Tuning a helical minibinder against a bacterial YCII-related protein

The starting design is a 90-residue minibinder that rests its second and third helices against its target, a bacterial YCII-related domain-containing protein. All structures and binding changes here are computed rather than measured, and reflect how a predictive model rates each variant's interface.

Target sequence: MFFVTLKYSEQRDKAGQFMDGHKEWLKRGFDDGVFLMAGSLQPDLGGGIMAHNTALAELQKRMNEDPFVANNVVAADILEIAPAKMDARLAFLSEDGA

Starting design: SMSLDDLAREMARFLRELEEQERSSDDPEMKEAIRYGRRYMSRQFRSIRRRLRAWQRAGGEDEEEERRLYTSFRNLRRLFRRYFRVLRNQ

On binder helix 2, Tyr40 nestles against target Leu36, His52 and Phe92. Helix 3 runs from target Asp31 and Asp32, past Asn53, to the acidic tail at Glu95 and Asp96. Each candidate makes replacements in the best binder so far, called the reference.

Candidate 1 changes Tyr36 to Phe, Gly37 to Ile, Tyr40 to His and Arg82 to His. Alongside Tyr40's contacts, Tyr36 touches target Arg89, Gly37 grazes target Phe92, and Arg82 forms a salt bridge with target Glu95. What happens?

Result: This is a much poorer predicted binder, with no reliable placement on the target. Histidine may fill Tyr40's site poorly, or isoleucine may crowd it.

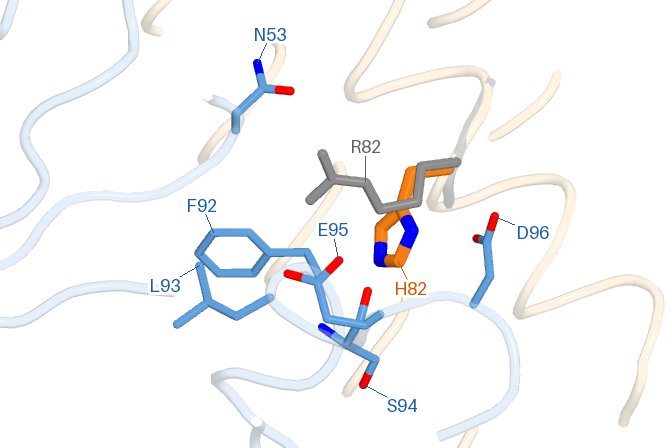
Arg82 (gray) to His (orange), overlaid on the reference pose, with target residues including Glu95 and Asp96 in blue. Throughout, dashed lines are the polar contacts of just the one model drawn; the discussion ignores those that don't recur across predictions.

Candidate 2 takes Arg51 to Gly, Ser72 to Pro, Arg78 to Gly and Val86 to Ala. The first two contact target Asp31, Arg78 hydrogen-bonds to target Asn53, and Val86 meets target Ser94. How does it fare?

Result: It is a far poorer predicted binder, and its position is uncertain. Proline and glycine probably destabilize the helices while removing useful side chains.

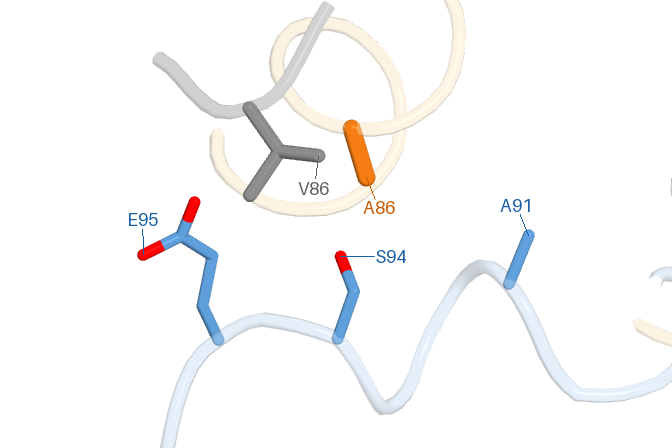
Val86 to Ala, near target Ala91, Ser94 and Glu95.

What about Arg68 to Asp and Leu79 to Phe, in candidate 3? Arg68 lies against target Arg28 and pairs with target Asp31, while Leu79 rests on target His52.

Result: A much poorer predicted binder emerges, without a dependable pose. Aspartate may be repelled by the target's acidic patch, and phenylalanine may be too bulky.

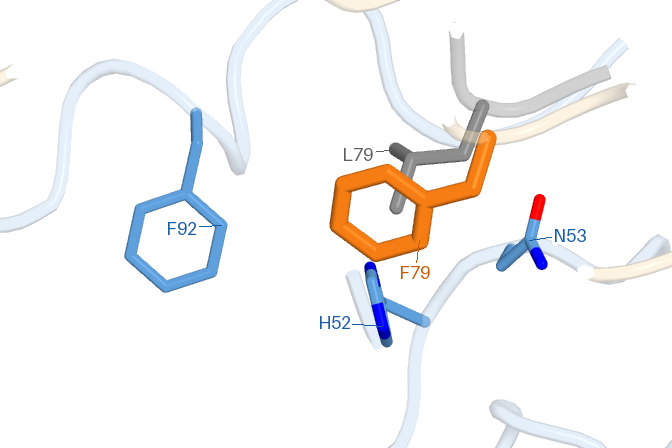
Leu79 to Phe, beside target His52, Asn53 and Phe92.

Candidate 4 changes Thr71 to Lys and Tyr83 to Met. Thr71 brushes target Asp32, and Tyr83 leans on target Phe92. Do flexible side chains suit these sites?

Result: The design is a poorer predicted binder. Lys71 pairs with target Glu58 but approaches the like-charged target Arg62. Met83 still meets target Phe92, while Tyr40 loses its hold on target His52. These costs may outweigh the new salt bridge.

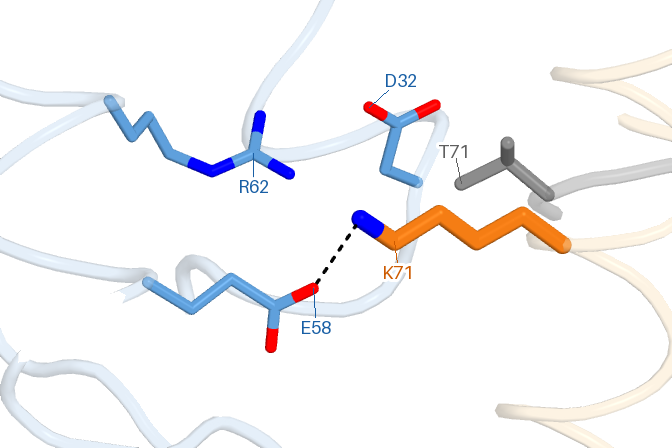
Thr71 to Lys, with target Asp32, Glu58 and Arg62.

Candidate 5 combines Glu32 to Ile, Gln44 to Leu, Arg82 to Gln and Val86 to Met. Glu32 skims target Arg89, Gln44 skims target Phe30 and Gly33, and the other two hold the tail. What is the net effect?

Result: It is a poorer predicted binder. Ile32 and Leu44 pack more closely, but Gln82 trades a salt bridge for backbone hydrogen bonds and Met86 hardly reaches target Ser94. The altered grip on the tail may be responsible.

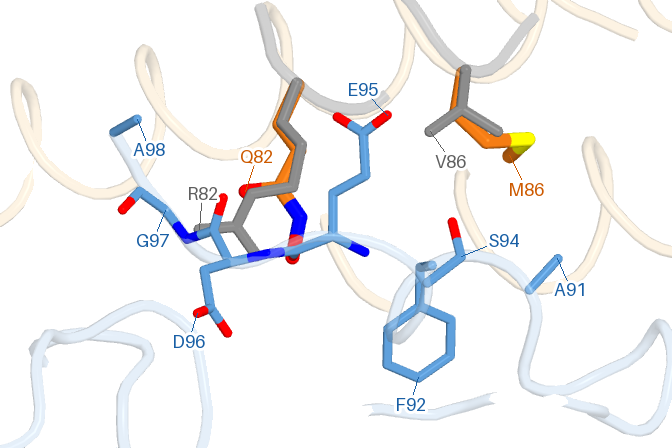
Arg82 to Gln and Val86 to Met, along target Ser94, Glu95 and Asp96.

Candidate 6 takes Gly37 to Ala, Leu76 to Ile, Arg78 to Tyr and Leu79 to Pro. Gly37 is near target Phe92, and the others face target His52 or Asn53. How does the interface respond?

Result: The outcome is a far poorer predicted binder that finds no convincing pose. Proline in the middle of helix 3 is a likely cause.

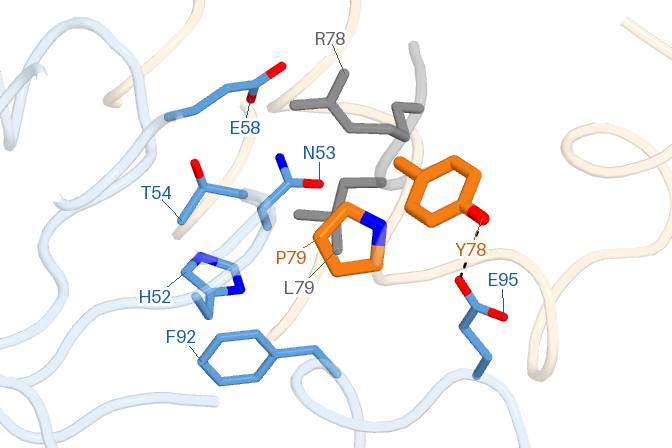
Leu79 to Pro and Arg78 to Tyr, near target His52 and Asn53.

What do Gln21 to Met and Tyr83 to Phe do in candidate 7? Gln21 has no lasting target contact, and Tyr83 touches target Phe92.

Result: They give a better predicted binder, which becomes the reference. Met21 stays off the interface, while Phe83 meets both Ala91 and Phe92 of the target. Dropping the hydroxyl plausibly suits this nonpolar patch, though Met21 could also contribute.

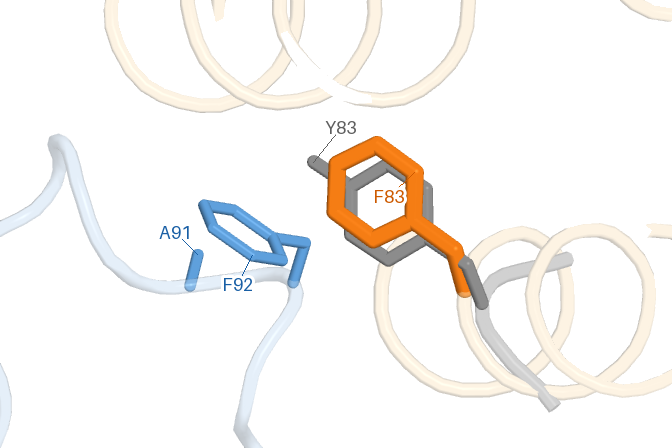
Tyr83 to Phe, with target Ala91 and Phe92.

Candidate 8 changes Ser47 to Asn and Thr71 to Ile. The old residues only graze target Asp31 and Asp32, respectively. Does that leave room for an effect?

Result: This is a better predicted binder, and both replacements carry forward. Asn47 makes no steady contact and Ile71 still only grazes, although Leu79 now reaches target Asn53. The contacts do not clearly explain the gain.

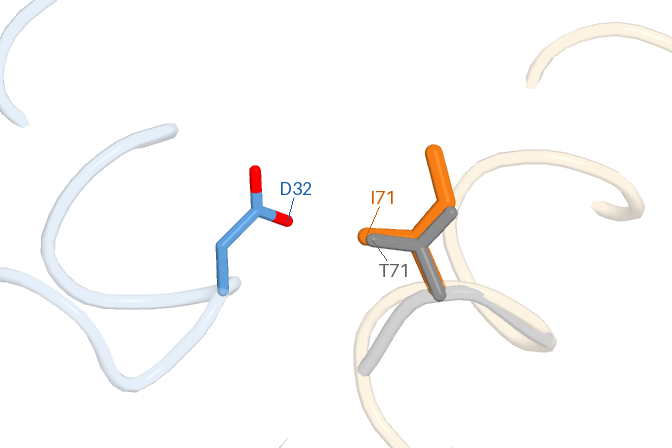
Thr71 to Ile, beside target Asp32.

Candidate 9 makes Glu32 to His, Ala33 to Phe, Gly37 to Glu and Tyr40 to Ala. Glu32 now touches target Arg89, Ala33 and Gly37 skim the target around Ala91, and Tyr40 hydrogen-bonds to target His52. What follows?

Result: A much poorer predicted binder, with no trustworthy placement. Removing the tyrosine ring and adding charge beside target Phe92 could both hurt.

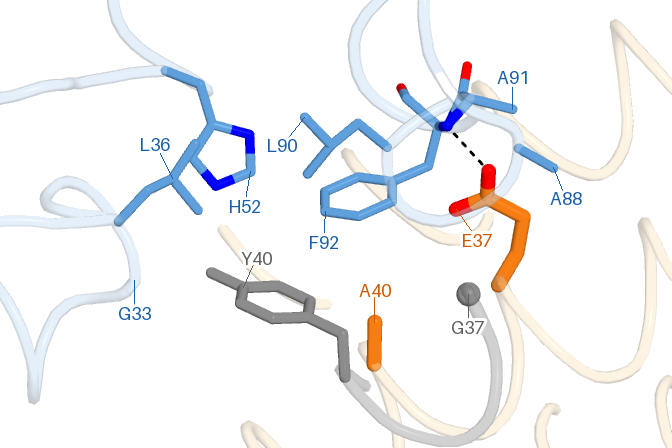
Tyr40 to Ala and Gly37 to Glu, near target Leu36, His52 and Phe92.

How does candidate 10 do with Tyr36 to Glu and Phe83 to Ile? Tyr36 lies against target Arg89, and Phe83 covers target Ala91 and Phe92.

Result: It is a far poorer predicted binder. Glu36 touches target Arg89 and Phe92 without forming a salt bridge, Ile83 misses target Ala91, and contacts with target Asn53 thin out. Broad rings may cover these surfaces better.

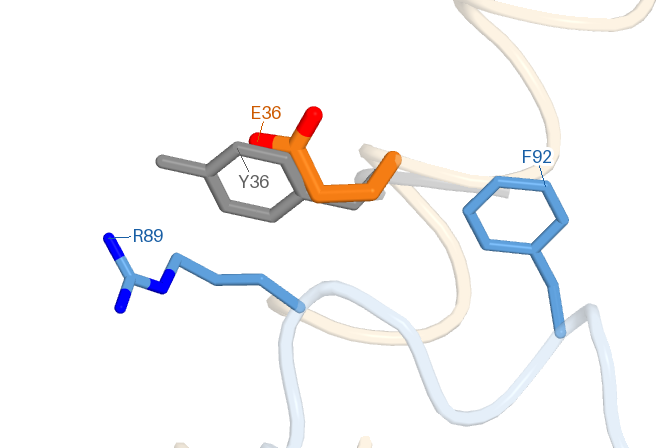
Tyr36 to Glu, with target Arg89 and Phe92.

Candidate 11 takes Glu32 to Asp and Arg68 to Glu. Glu32 meets target Arg89, while Arg68 now pairs with target Asp32 and hydrogen-bonds to the backbone of target Arg28. Which way does it go?

Result: The pair yields a much poorer predicted binder whose pose is unresolved. As in candidate 3, an acid at position 68 may be repelled by the target's aspartates.

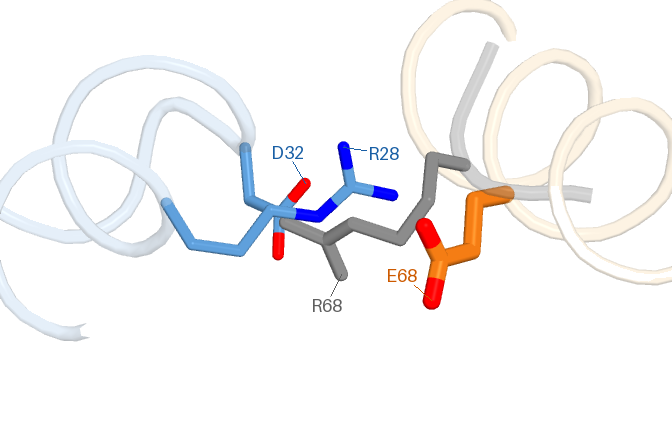
Arg68 to Glu, near target Arg28 and Asp32.

Candidate 12 brings Tyr36 to Phe, Asn47 to Ala, Leu79 to Lys and Val86 to Ile. Asn47 has no steady partner, Tyr36 touches target Arg89, Leu79 target His52 and Asn53, and Val86 target Ser94. What changes?

Result: This is a far poorer predicted binder and cannot be placed reliably. Burying a charge at position 79 is one possible cause.

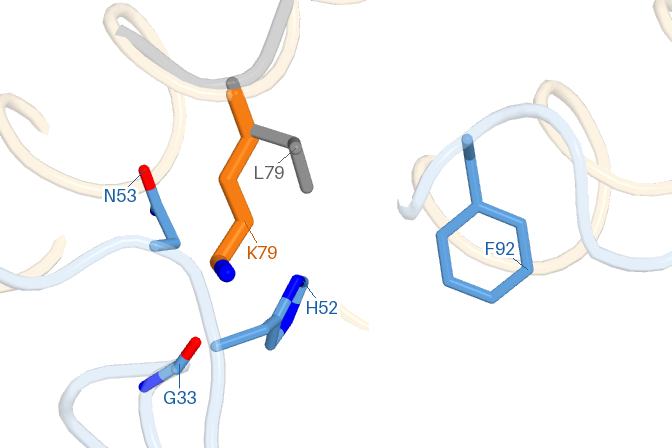
Leu79 to Lys, overlaid on the reference pose near target His52, Asn53 and Phe92.

What if Leu79 to Lys comes with Ala33 to Glu, as in candidate 13? Leu79 sits on target His52 and Asn53, and Ala33 brushes target Ala88 and Ala91.

Result: Again the design is a much poorer predicted binder. Lys79 hydrogen-bonds to target His52 and the backbone of target Phe92, and Glu33 presses on both alanines. The added contacts probably do not repay the cost of stripping water from charged groups.

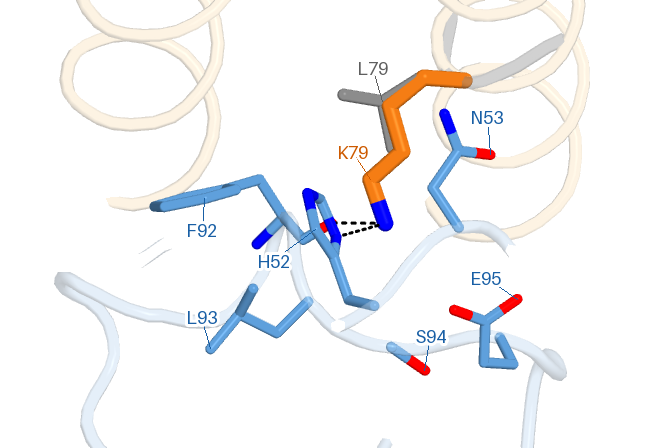
Leu79 to Lys, among target His52, Asn53 and Phe92.

Candidate 14 changes Phe73 to Leu and Arg82 to Asn. Phe73 is off the interface, and Arg82 now hydrogen-bonds to the target backbone at Phe92 and Ser94. What do smaller residues do?

Result: It is about as good a predicted binder as the reference, which stays. Asn82 keeps the bond to target Ser94 and binder Asn89 gains one to target Asp96, perhaps offsetting the lost bond.

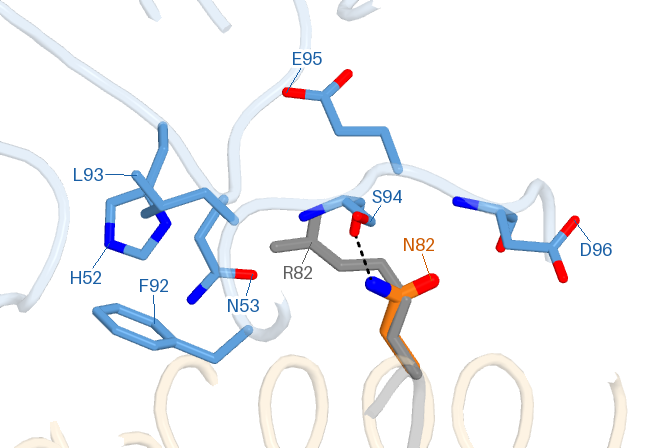
Arg82 to Asn, near target Phe92, Ser94 and Glu95.

Candidate 15 combines Glu32 to Thr, Arg43 to Gly, Arg82 to Lys and Asn89 to Arg. Glu32 touches target Arg89 and Arg82 holds the target backbone, while the other two lack steady partners. How does it compare?

Result: A better predicted binder takes over as the reference. Thr32 meets target Ala88, Lys82 forms a salt bridge with target Glu95, and binder Arg89 hydrogen-bonds to the backbone of target Asp96. Gly43 stays out of contact. A closer match to the acidic tail may explain the gain, though no replacement is isolated.

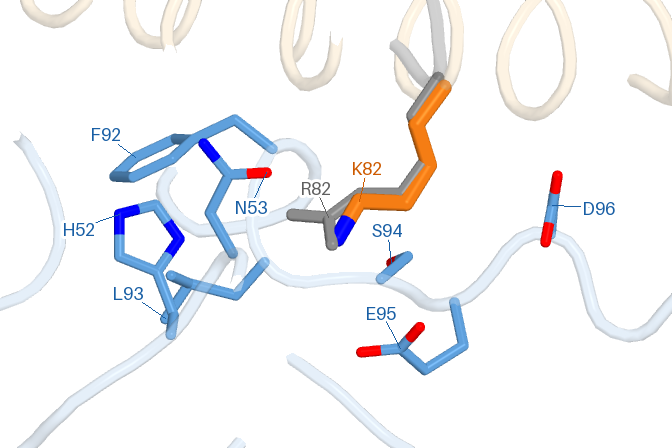
Arg82 to Lys, beside target Ser94, Glu95 and Asp96.

Candidate 16 makes Tyr36 to Met, Arg68 to His, Leu79 to Ala and Val86 to Arg. Their target partners include Arg89, Asp32, His52 and Ser94, respectively. What is the effect?

Result: It is a far poorer predicted binder. Met36 and Arg86 keep those partners, but His68 loses the salt bridge and Ala79 only skims target Asn53. Those losses probably matter.

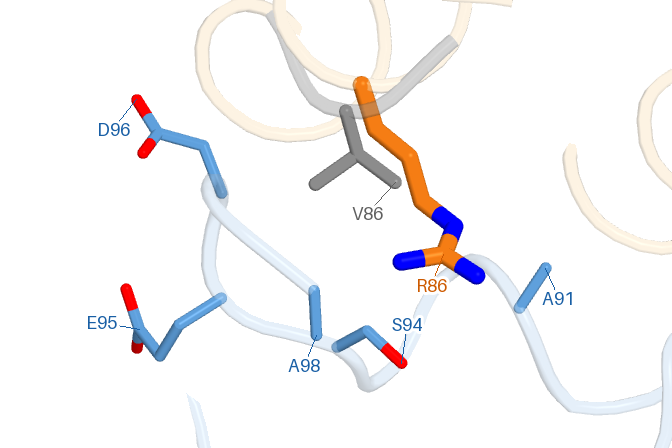
Val86 to Arg, near target Ser94, Glu95 and Asp96.

Candidate 17 takes Asp6 to Glu and Ser24 to Glu, both on helix 1 and without steady target contacts. Do they make a difference?

Result: The design is a comparable predicted binder, so the reference stands. Neither glutamate engages the target, which likely explains the tie.

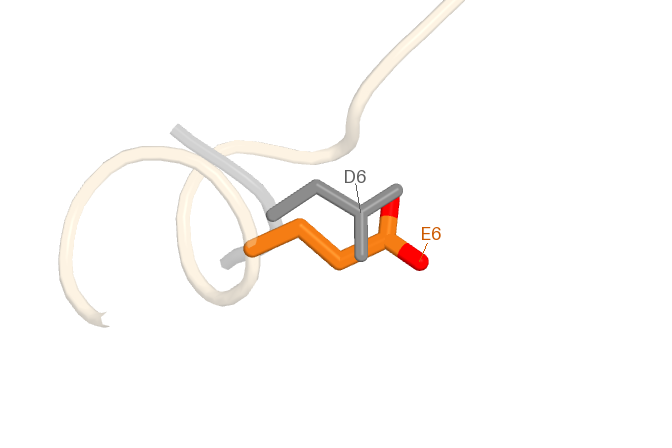
Asp6 to Glu, with no target residue close enough to show.

The best design is candidate 15, a far better predicted binder than the start. It also carries the replacements from candidates 7 and 8.

Final design: SMSLDDLAREMARFLRELEEMERSSDDPEMKTAIRYGRRYMSGQFRNIRRRLRAWQRAGGEDEEEERRLYISFRNLRRLFRKFFRVLRRQ

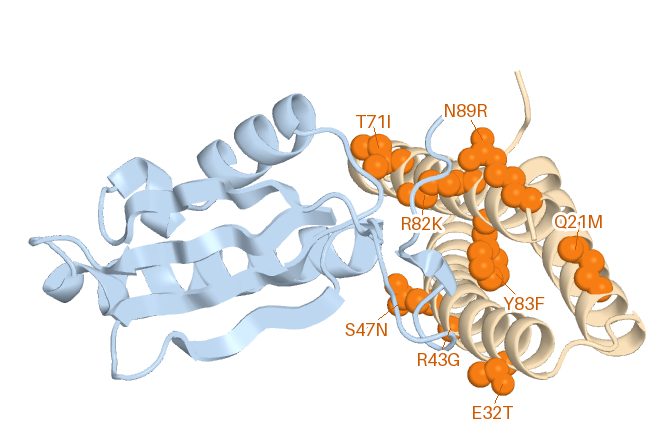
The final complex, with the target pale blue, the binder pale orange and side chains that differ from the start as orange spheres.

The predictions favor an uncharged center with positive flanks, though replacements always come in groups, so individual roles are inferred. In the center, they favor Tyr40 against target Leu36, His52 and Phe92, Leu79 against target His52 and Asn53, and Phe83 over target Ala91 and Phe92. Tyr36 adds a ring against target Arg89.

On one flank, Arg68 pairs with target Asp32, with Ile71 packed alongside. In the final model, Asn47, Arg51, Ser72, Asn75 and Arg78 supply hydrogen bonds across target Asp31, Asp32 and Asn53. On the other flank, binder Lys82, Arg85 and Arg89 meet the acidic tail beside a compact Val86, although position 82 can also accommodate a neutral asparagine.

The predictions argue against acids at binder position 68, charged or differently sized residues at 79, and losing the rings at 36, 40 or 83. They also favor keeping proline out of helix 3.